# Shaping a Minibinder Against a Secretion System Sorting Domain Protein

The starting design is a 69-residue minibinder directed at a secretion system C-terminal sorting domain-containing protein from Flavobacteriaceae.

Target sequence: MLVLNALQDDNLEFTISPNPASTKLNIRLPKGLQNAQVSIFDVLGKKVYSQELNSLTASIDVSKWNSGVYLVKVSTDNFKQTRRFVKQ

Starting design: SYAENDSPAYRRALLRAMRKAIRYYRRKVRRGEPLNPKDVDDVLEIVEELAKSTGKMGLFEELYRIVNQ

Backbone model:
């Protein structure tokens, strides 16, 4: 119990907003993350976005994306998380 | 009511996404088009997650069968 709490950083998870979205997808990375690769895949498994981020935030224009569900992956050497994103 | 998981619109979006993937890959295989291994790995991951969250594991199993023929 306490060991897990002591190892957890309050900013372990990245966030996306809004979700669902129509025009913009905002990504906020945990503090201290470096060289994060952000990759987003449509439900067919096709990569629709790929960037290495130099800052802790990104704003992606999704207004021309097809409506549907996407998987947002954020990874570094020591960090890997995914989130579901719904484009309206 | 709570969270995106309980919304009927959210659930419909997830179901629609899975059916879209199934139709796309069934058509590709029927046409004899080669499958990109990276795309297949990703779509199986996505559809498995969606199928678990909606209780529709049959849709994941169907996609798995299609892409592994």
């Amino acid at each position: 119990m306490l060991v897990l709490n002591a190892l957890q950083d309050d900013n372990l998870e990245f966030t996306i907003s809004p979700n669902p979205a129509s025009t913009k997808l905002n990504i906020r990375l945990p503090k201290g993350l470096q060289n994060a690769q952000v990759s987003i895949f449509d439900v067919l498994g096709k990569k629709v976005y790929s960037q290495e981020l130099n800052s802790l935030t990104a704003s992606i224009d999704v207004s021309k994306w097809n409506s549907g569900v996407y998987l947002v992956k954020v990874s570094t050497d020591n960090f890997k998380q995914t989130r579901r994103f719904v484009k309206q | 009511s709570y969270a995106e998981n309980d919304s009927p619109a959210y659930r419909r979006a997830l179901l629609r996404a899975m059916r879209k993937a199934i139709r796309y890959y069934r058509r590709k295989v029927r046409r004899g088009e080669p499958l990109n291994p990276k795309d297949v790995d990703d779509v199986l991951e996505i559809v498995e997650e969606l199928a678990k969250s909606t209780g529709k594991m049959g849709l994941f199993e169907e996609l798995y069968r299609i892409v592994n023929q």

The binder meets the target with two helices. From helix 1, Tyr10, Leu14 and Ala17 cover target Val86, Val69 and Val43, while Tyr24 and Tyr25 rest against Leu44 in a target loop. From helix 2, Ile46 and Leu50 add nonpolar packing, and acidic side chains pair with target Lys46, Lys73 and Arg84.

Every structure and effect described here comes from computational prediction of the interface, not from measurement. Each mutant is built from, and compared with, the best binder so far, called the baseline.

## 1. Binder position 17

Our calculations indicate that changing alanine 17 to isoleucine strongly disfavors complex formation. Ala17 lies against target Val43 and Val69, whereas the mutant cannot be placed reliably on the target. The likely cause is too little room for a large, branched side chain. Alanine stays.

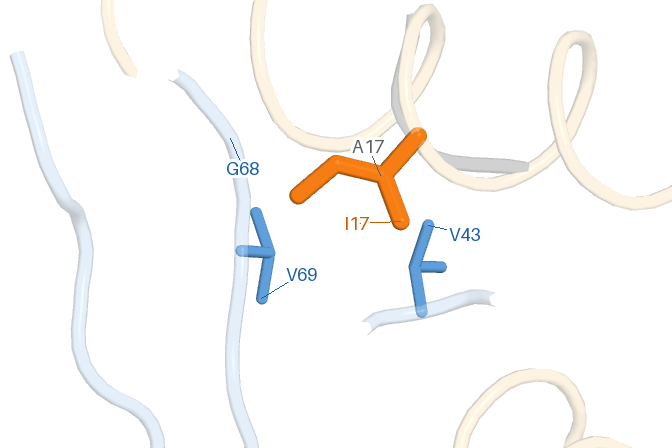
Alanine 17 to isoleucine, overlaid on the baseline pose, with the old side chain gray, the new one orange, and target Val43, Gly68 and Val69 blue. Here and below, any dashes link polar atoms that lie close in one sampled model; the discussion ignores those that don't recur across predictions.

## 2. Binder position 43

With valine 43 changed to alanine, the modelled complex appears far more stable than the baseline. Both side chains touch target Leu44, but binder Ala21 now also meets target Val43. Trimming the side chain plausibly lets the helices settle more closely around the target loop. This mutant becomes the baseline.

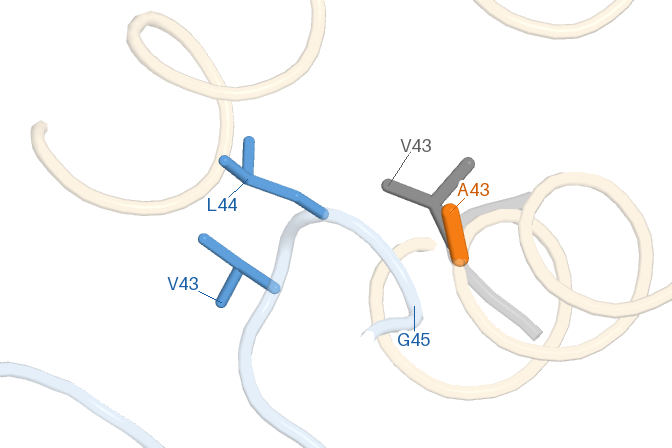
Binder valine 43 to alanine, beside target Val43, Leu44 and Gly45.

## 3. Binder position 4

Mutating glutamate 4 to leucine seems neutral for predicted binding. Glu4, in a binder loop, only grazes target Asn19, and leucine makes fuller contact. A nonpolar group probably gains little against this polar amide. Glutamate is retained.

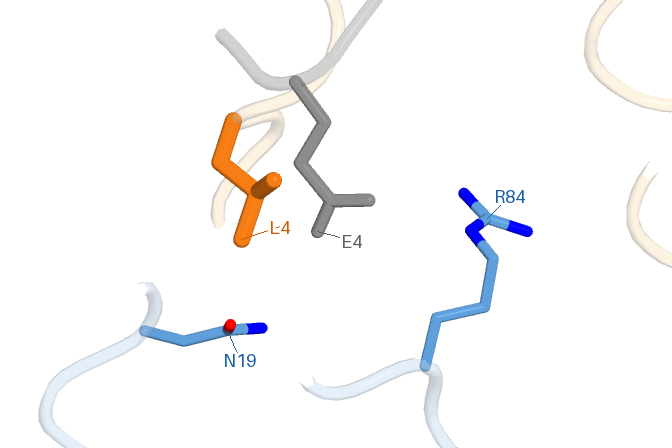
Glutamate 4 to leucine, with target Asn19 and Arg84.

## 4. Binder positions 24, 25 and 49

After changing tyrosine 24 to phenylalanine, tyrosine 25 to histidine and glutamate 49 to phenylalanine, the predicted affinity is lower. Phe24 and His25 still touch target Leu44, but the hydrogen bond from Tyr25 to its backbone is gone. Phe49 trades a salt bridge with target Arg84 for packing against target Leu71, Thr82 and Arg84. The lost polar bonds may outweigh the added packing, although no single mutation can be blamed. None is kept.

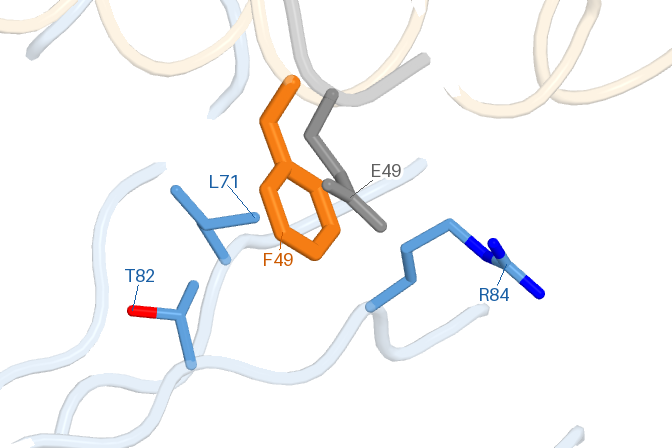
Glutamate 49 to phenylalanine, with target Leu71, Thr82 and Arg84.

## 5. Binder position 53

Computed against the baseline, serine 53 to tryptophan leaves binding about level. Serine scarcely reaches target Arg84, while the indole ring lies against it. Aromatic rings often pair well with arginine, but this contact brings no evident benefit, and serine remains.

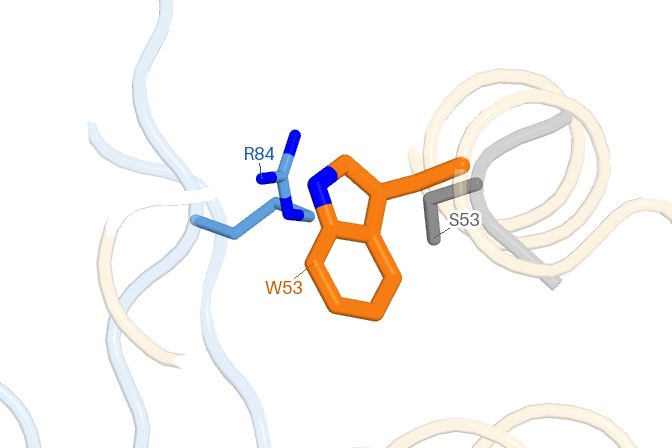
Serine 53 to tryptophan, beside target Arg84.

## 6. Binder position 42

The calculations indicate that aspartate 42 to tryptophan favors complex formation. Aspartate contacts target Phe41 and Gly45; tryptophan keeps both and extends to target Leu71 and Lys73. Broader coverage of the target's strands may more than repay the loss of the salt bridge between binder Glu45 and target Lys73. Trp42 joins the baseline.

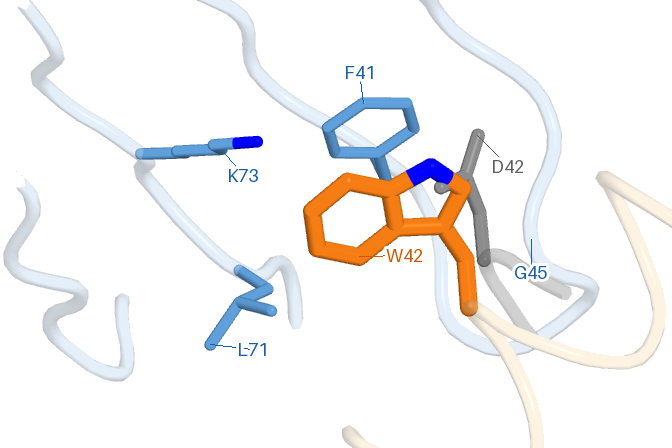
Aspartate 42 to tryptophan, with target Phe41, Gly45, Leu71 and Lys73.

## 7. Binder position 17

With alanine 17 changed to valine, the predicted complex appears much less stable. Valine keeps alanine's contact with target Val69 but loses target Val43, and binder Glu49 no longer pairs with target Arg84. As with isoleucine, extra bulk probably keeps helix 1 from seating properly. The baseline stands.

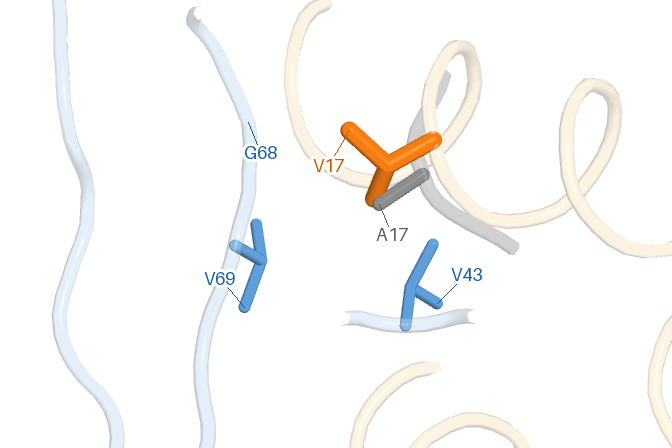
Alanine 17 to valine, with target Val43, Gly68 and Val69.

## 8. Binder positions 14, 25 and 45

Together, leucine 14 to arginine, tyrosine 25 to phenylalanine and glutamate 45 to arginine seem to hurt predicted binding severely. No dependable arrangement of the complex emerges, so any explanation rests on the old contacts. Arg14 puts a charge where leucine met target Val69 and the positive Arg84. Phe25 lacks the hydroxyl that bonded to the backbone of target Leu44, and Arg45 reverses a charge near target Lys73. Any of these could contribute, and all are discarded.

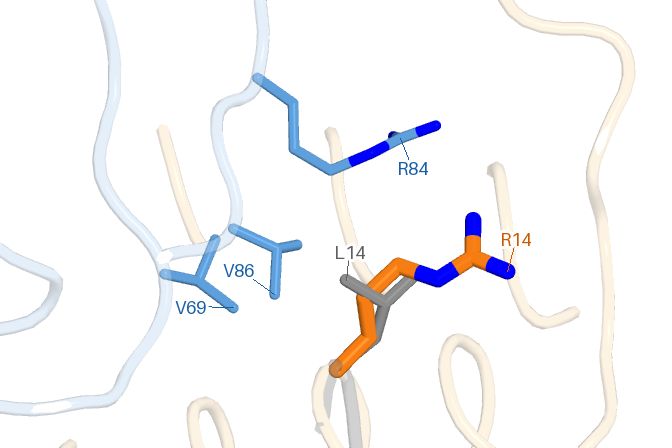
Leucine 14 to arginine, overlaid on the baseline pose, with target Val69, Arg84 and Val86.

## 9. Binder positions 39, 46 and 49

After changing aspartate 39 to glutamate, isoleucine 46 to leucine and glutamate 49 to isoleucine, the expected affinity is higher. The longer Glu39 keeps contact with target Gly45 and adds a salt bridge to target Lys46. Leu46 retains target Val43 and Leu71 while exchanging Phe41 for Val69 and Tyr70. Ile49 gives up the salt bridge to target Arg84 and only skims the surface, while binder Glu45 pairs again with target Lys73. Both charge pairing and packing may help, but their shares cannot be separated. All three mutations enter the baseline.

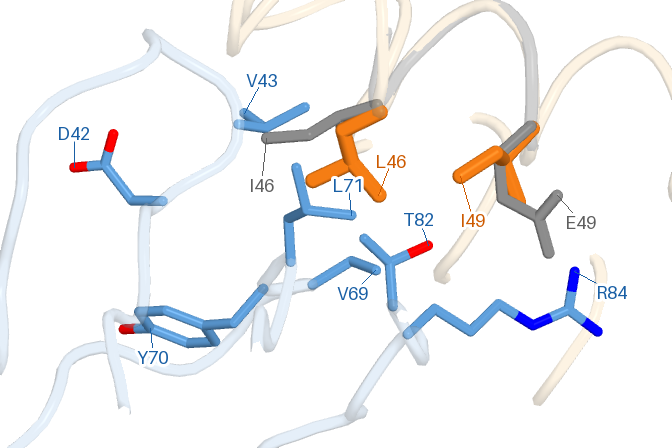
Isoleucine 46 to leucine and glutamate 49 to isoleucine, with target residues including Val43, Val69, Tyr70, Leu71 and Arg84.

## 10. Binder position 50

Relative to the baseline, the computed effect of leucine 50 to phenylalanine on binding is strongly negative. Leucine rests on target Val69, and the ring additionally reaches target Val43 and Arg84. However, binder Leu46 loses target Val69 and binder Tyr10 loses target Pro20. The ring appears to gain its contacts by disturbing the surrounding fit. Leucine stays.

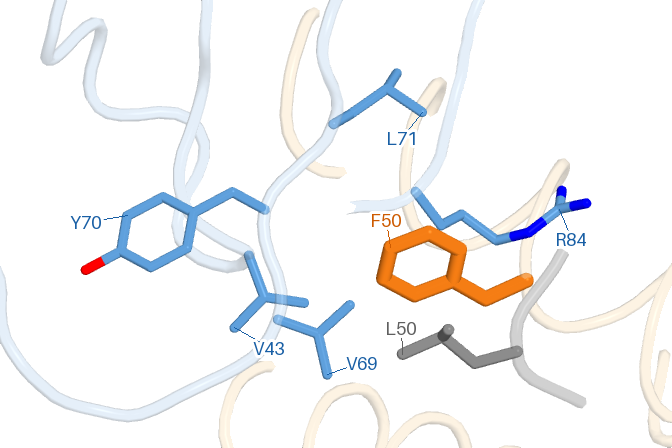
Leucine 50 to phenylalanine, with target Val43, Val69, Tyr70, Leu71 and Arg84.

## 11. Binder position 10

By our calculations, tyrosine 10 to phenylalanine is roughly neutral toward complex formation. Either ring covers target Pro20 and Val86, and the hydrogen bond to target Arg84 gives way to simple packing. The hydroxyl therefore seems dispensable. The baseline keeps tyrosine.

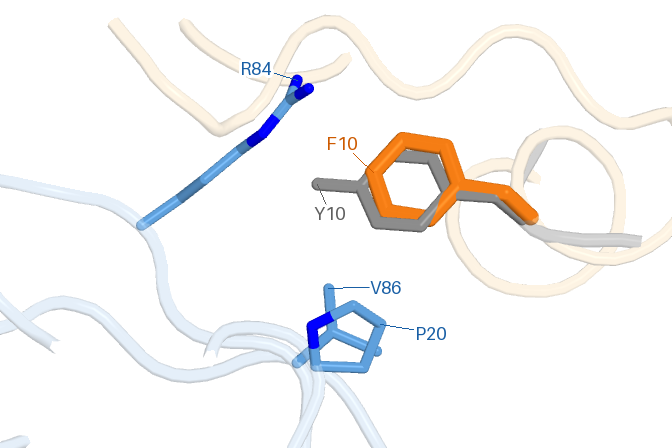
Tyrosine 10 to phenylalanine, with target Pro20, Arg84 and Val86.

## 12. Binder positions 20, 25 and 42

Carrying lysine 20 to methionine, tyrosine 25 to leucine and tryptophan 42 to valine, the modelled complex appears about as stable as the baseline. Position 20 remains at the fringe, and Val42 touches target Phe41 and Gly45, as tryptophan does in this baseline. Leu25 loses tyrosine's hold on target Leu44, and binder Tyr24 loses a hydrogen bond to target Lys46. The contacts do not explain why these losses cost so little. The baseline is unchanged.

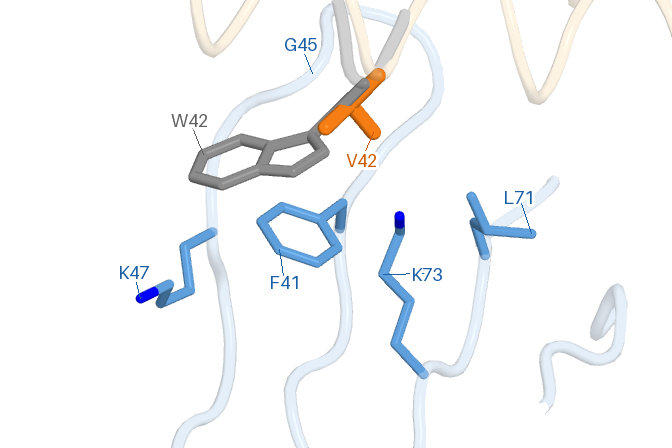
Tryptophan 42 to valine, with target Phe41, Gly45, Lys47, Leu71 and Lys73.

## 13. Binder position 24

Tyrosine 24 to tryptophan seems to make little difference to predicted binding. Both rings lean on target Leu44, and tryptophan lies against target Lys46 where tyrosine formed a hydrogen bond. The exchange may be about even, and tyrosine is retained.

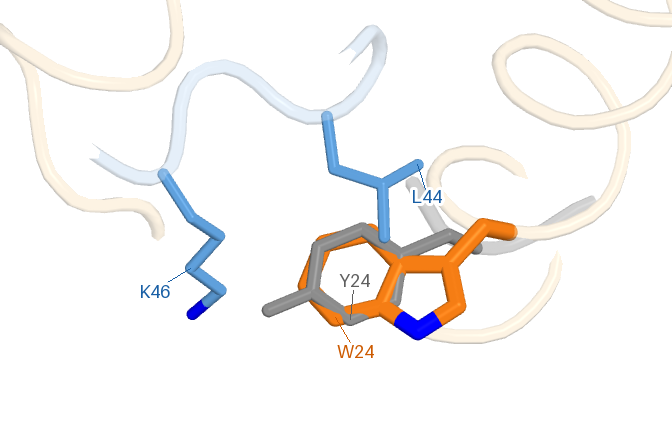
Tyrosine 24 to tryptophan, with target Leu44 and Lys46.

## 14. Binder positions 10, 42 and 46

After changing tyrosine 10 to glutamate, tryptophan 42 to isoleucine and leucine 46 to valine, the computed affinity is about the same. Glu10 keeps target Pro20 but loses Val86 and Arg84. Ile42 preserves contact with target Phe41 and Gly45, while Val46 holds target Val43 and Leu71 but releases Val69 and Tyr70. New packing between binder Ile49 and target Leu71 may partly compensate. These mutations are not carried forward.

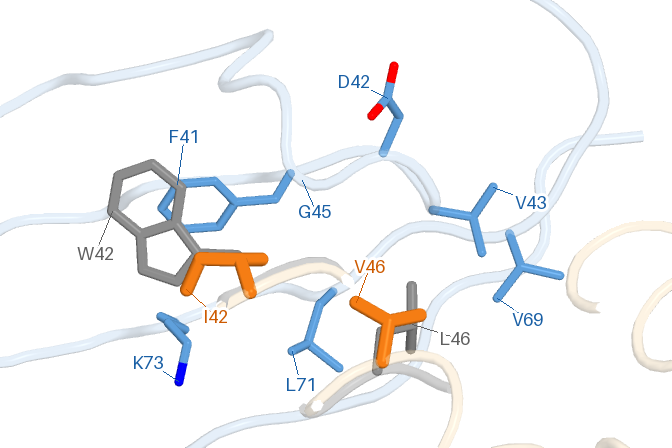
Leucine 46 to valine and tryptophan 42 to isoleucine, with target residues including Phe41, Val43, Gly45, Val69 and Leu71.

## 15. Binder position 20

Computed against the baseline, lysine 20 to glutamate is essentially flat for binding. Lysine brushes target Val43 and Leu44, while glutamate settles against that valine. Neither forms a salt bridge with the target, which may explain the tolerance of reversed charge. Lysine stays.

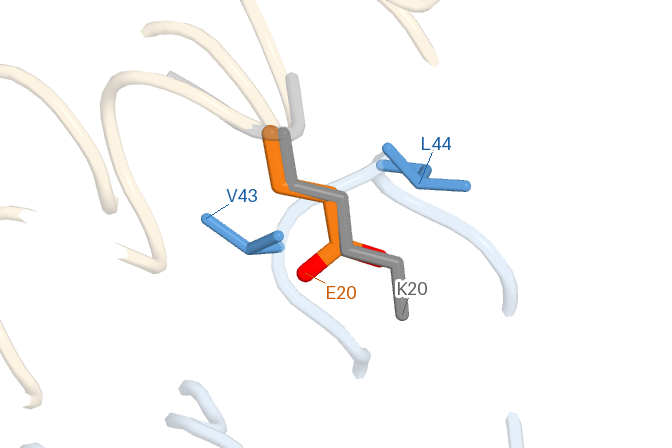
Lysine 20 to glutamate, with target Val43 and Leu44.

## 16. Binder position 50

The calculations indicate that leucine 50 to tyrosine strongly disfavors complex formation. Tyrosine keeps the contact with target Val69, hydrogen bonds to its backbone, and reaches target Val43 and Gly68. Meanwhile, binder Tyr10 loses its interactions with target Pro20 and Arg84, and binder Ala21 parts from target Val43. As with phenylalanine, the ring seems too bulky to fit without disruption elsewhere. The baseline keeps leucine.

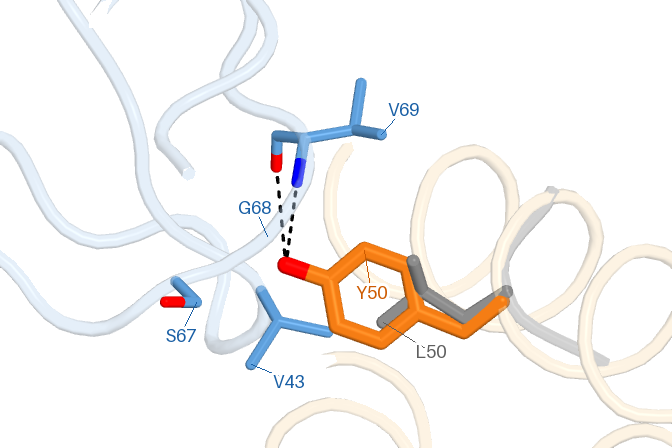
Leucine 50 to tyrosine, with the baseline binder overlaid on the mutant pose, beside target Val43, Ser67, Gly68 and Val69.

## 17. Binder position 21

With alanine 21 changed to leucine, the predicted complex appears far less stable. Leucine still touches target Val43, but the binder moves on the target. Binder Ala17 loses that valine, and binder Tyr24 and Tyr25 lose their hydrogen bonds to the target loop. Although new contacts form elsewhere, the larger side chain probably levers helix 1 out of position. Alanine remains.

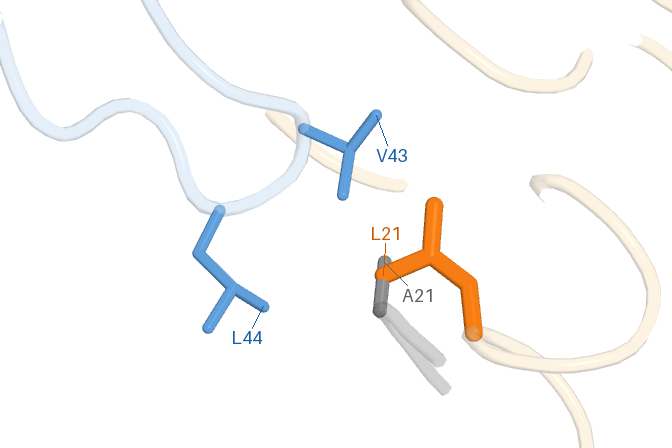
Alanine 21 to leucine, with target Val43 and Leu44.

## What the target wants from a binder

The best design of the series is mutant 9, which is predicted to bind far better than the start. It carries aspartate 39 to glutamate, aspartate 42 to tryptophan, valine 43 to alanine, isoleucine 46 to leucine and glutamate 49 to isoleucine, all in helix 2.

Final design: SYAENDSPAYRRALLRAMRKAIRYYRRKVRRGEPLNPKEVDWALELVEILAKSTGKMGLFEELYRIVNQ

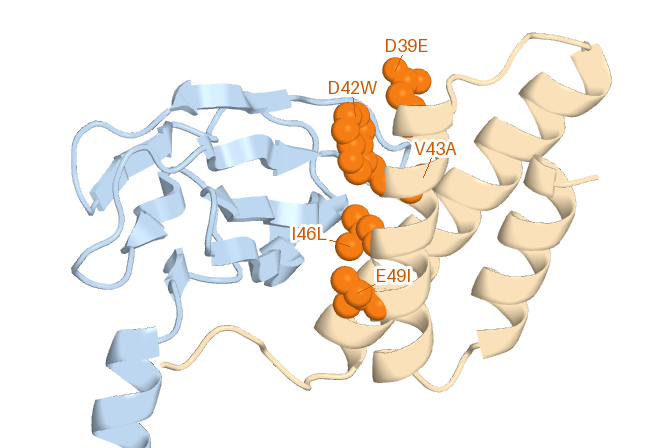
The final complex, with the target pale blue, the binder pale orange, and side chains that differ from the start as orange spheres.

The predictions favor a close, nonpolar fit around target Val43 and Leu44 in the loop and Val69 and Leu71 in the adjacent strand. Binder positions 17, 21 and 43 do best with alanine, and every larger alternative examined there fares much worse. Position 50 favors leucine over an aromatic ring. Position 46 suits an aliphatic side chain, although leucine's advantage is never isolated.

At binder position 42, tryptophan is favored over aspartate, and mutants with several changes suggest that valine or isoleucine can also cover target Phe41 and Gly45. The favored design keeps Leu14 on target Val69, Tyr24 and Tyr25 on target Leu44, and Glu39 and Glu45 opposite target Lys46 and Lys73. Binder positions 4, 10, 20, 24 and 53 tolerate the single substitutions examined.

Above all, the predictions argue against added bulk at binder positions 17, 21, 43 and 50, where a larger side chain can cost contacts elsewhere even when it makes new ones of its own.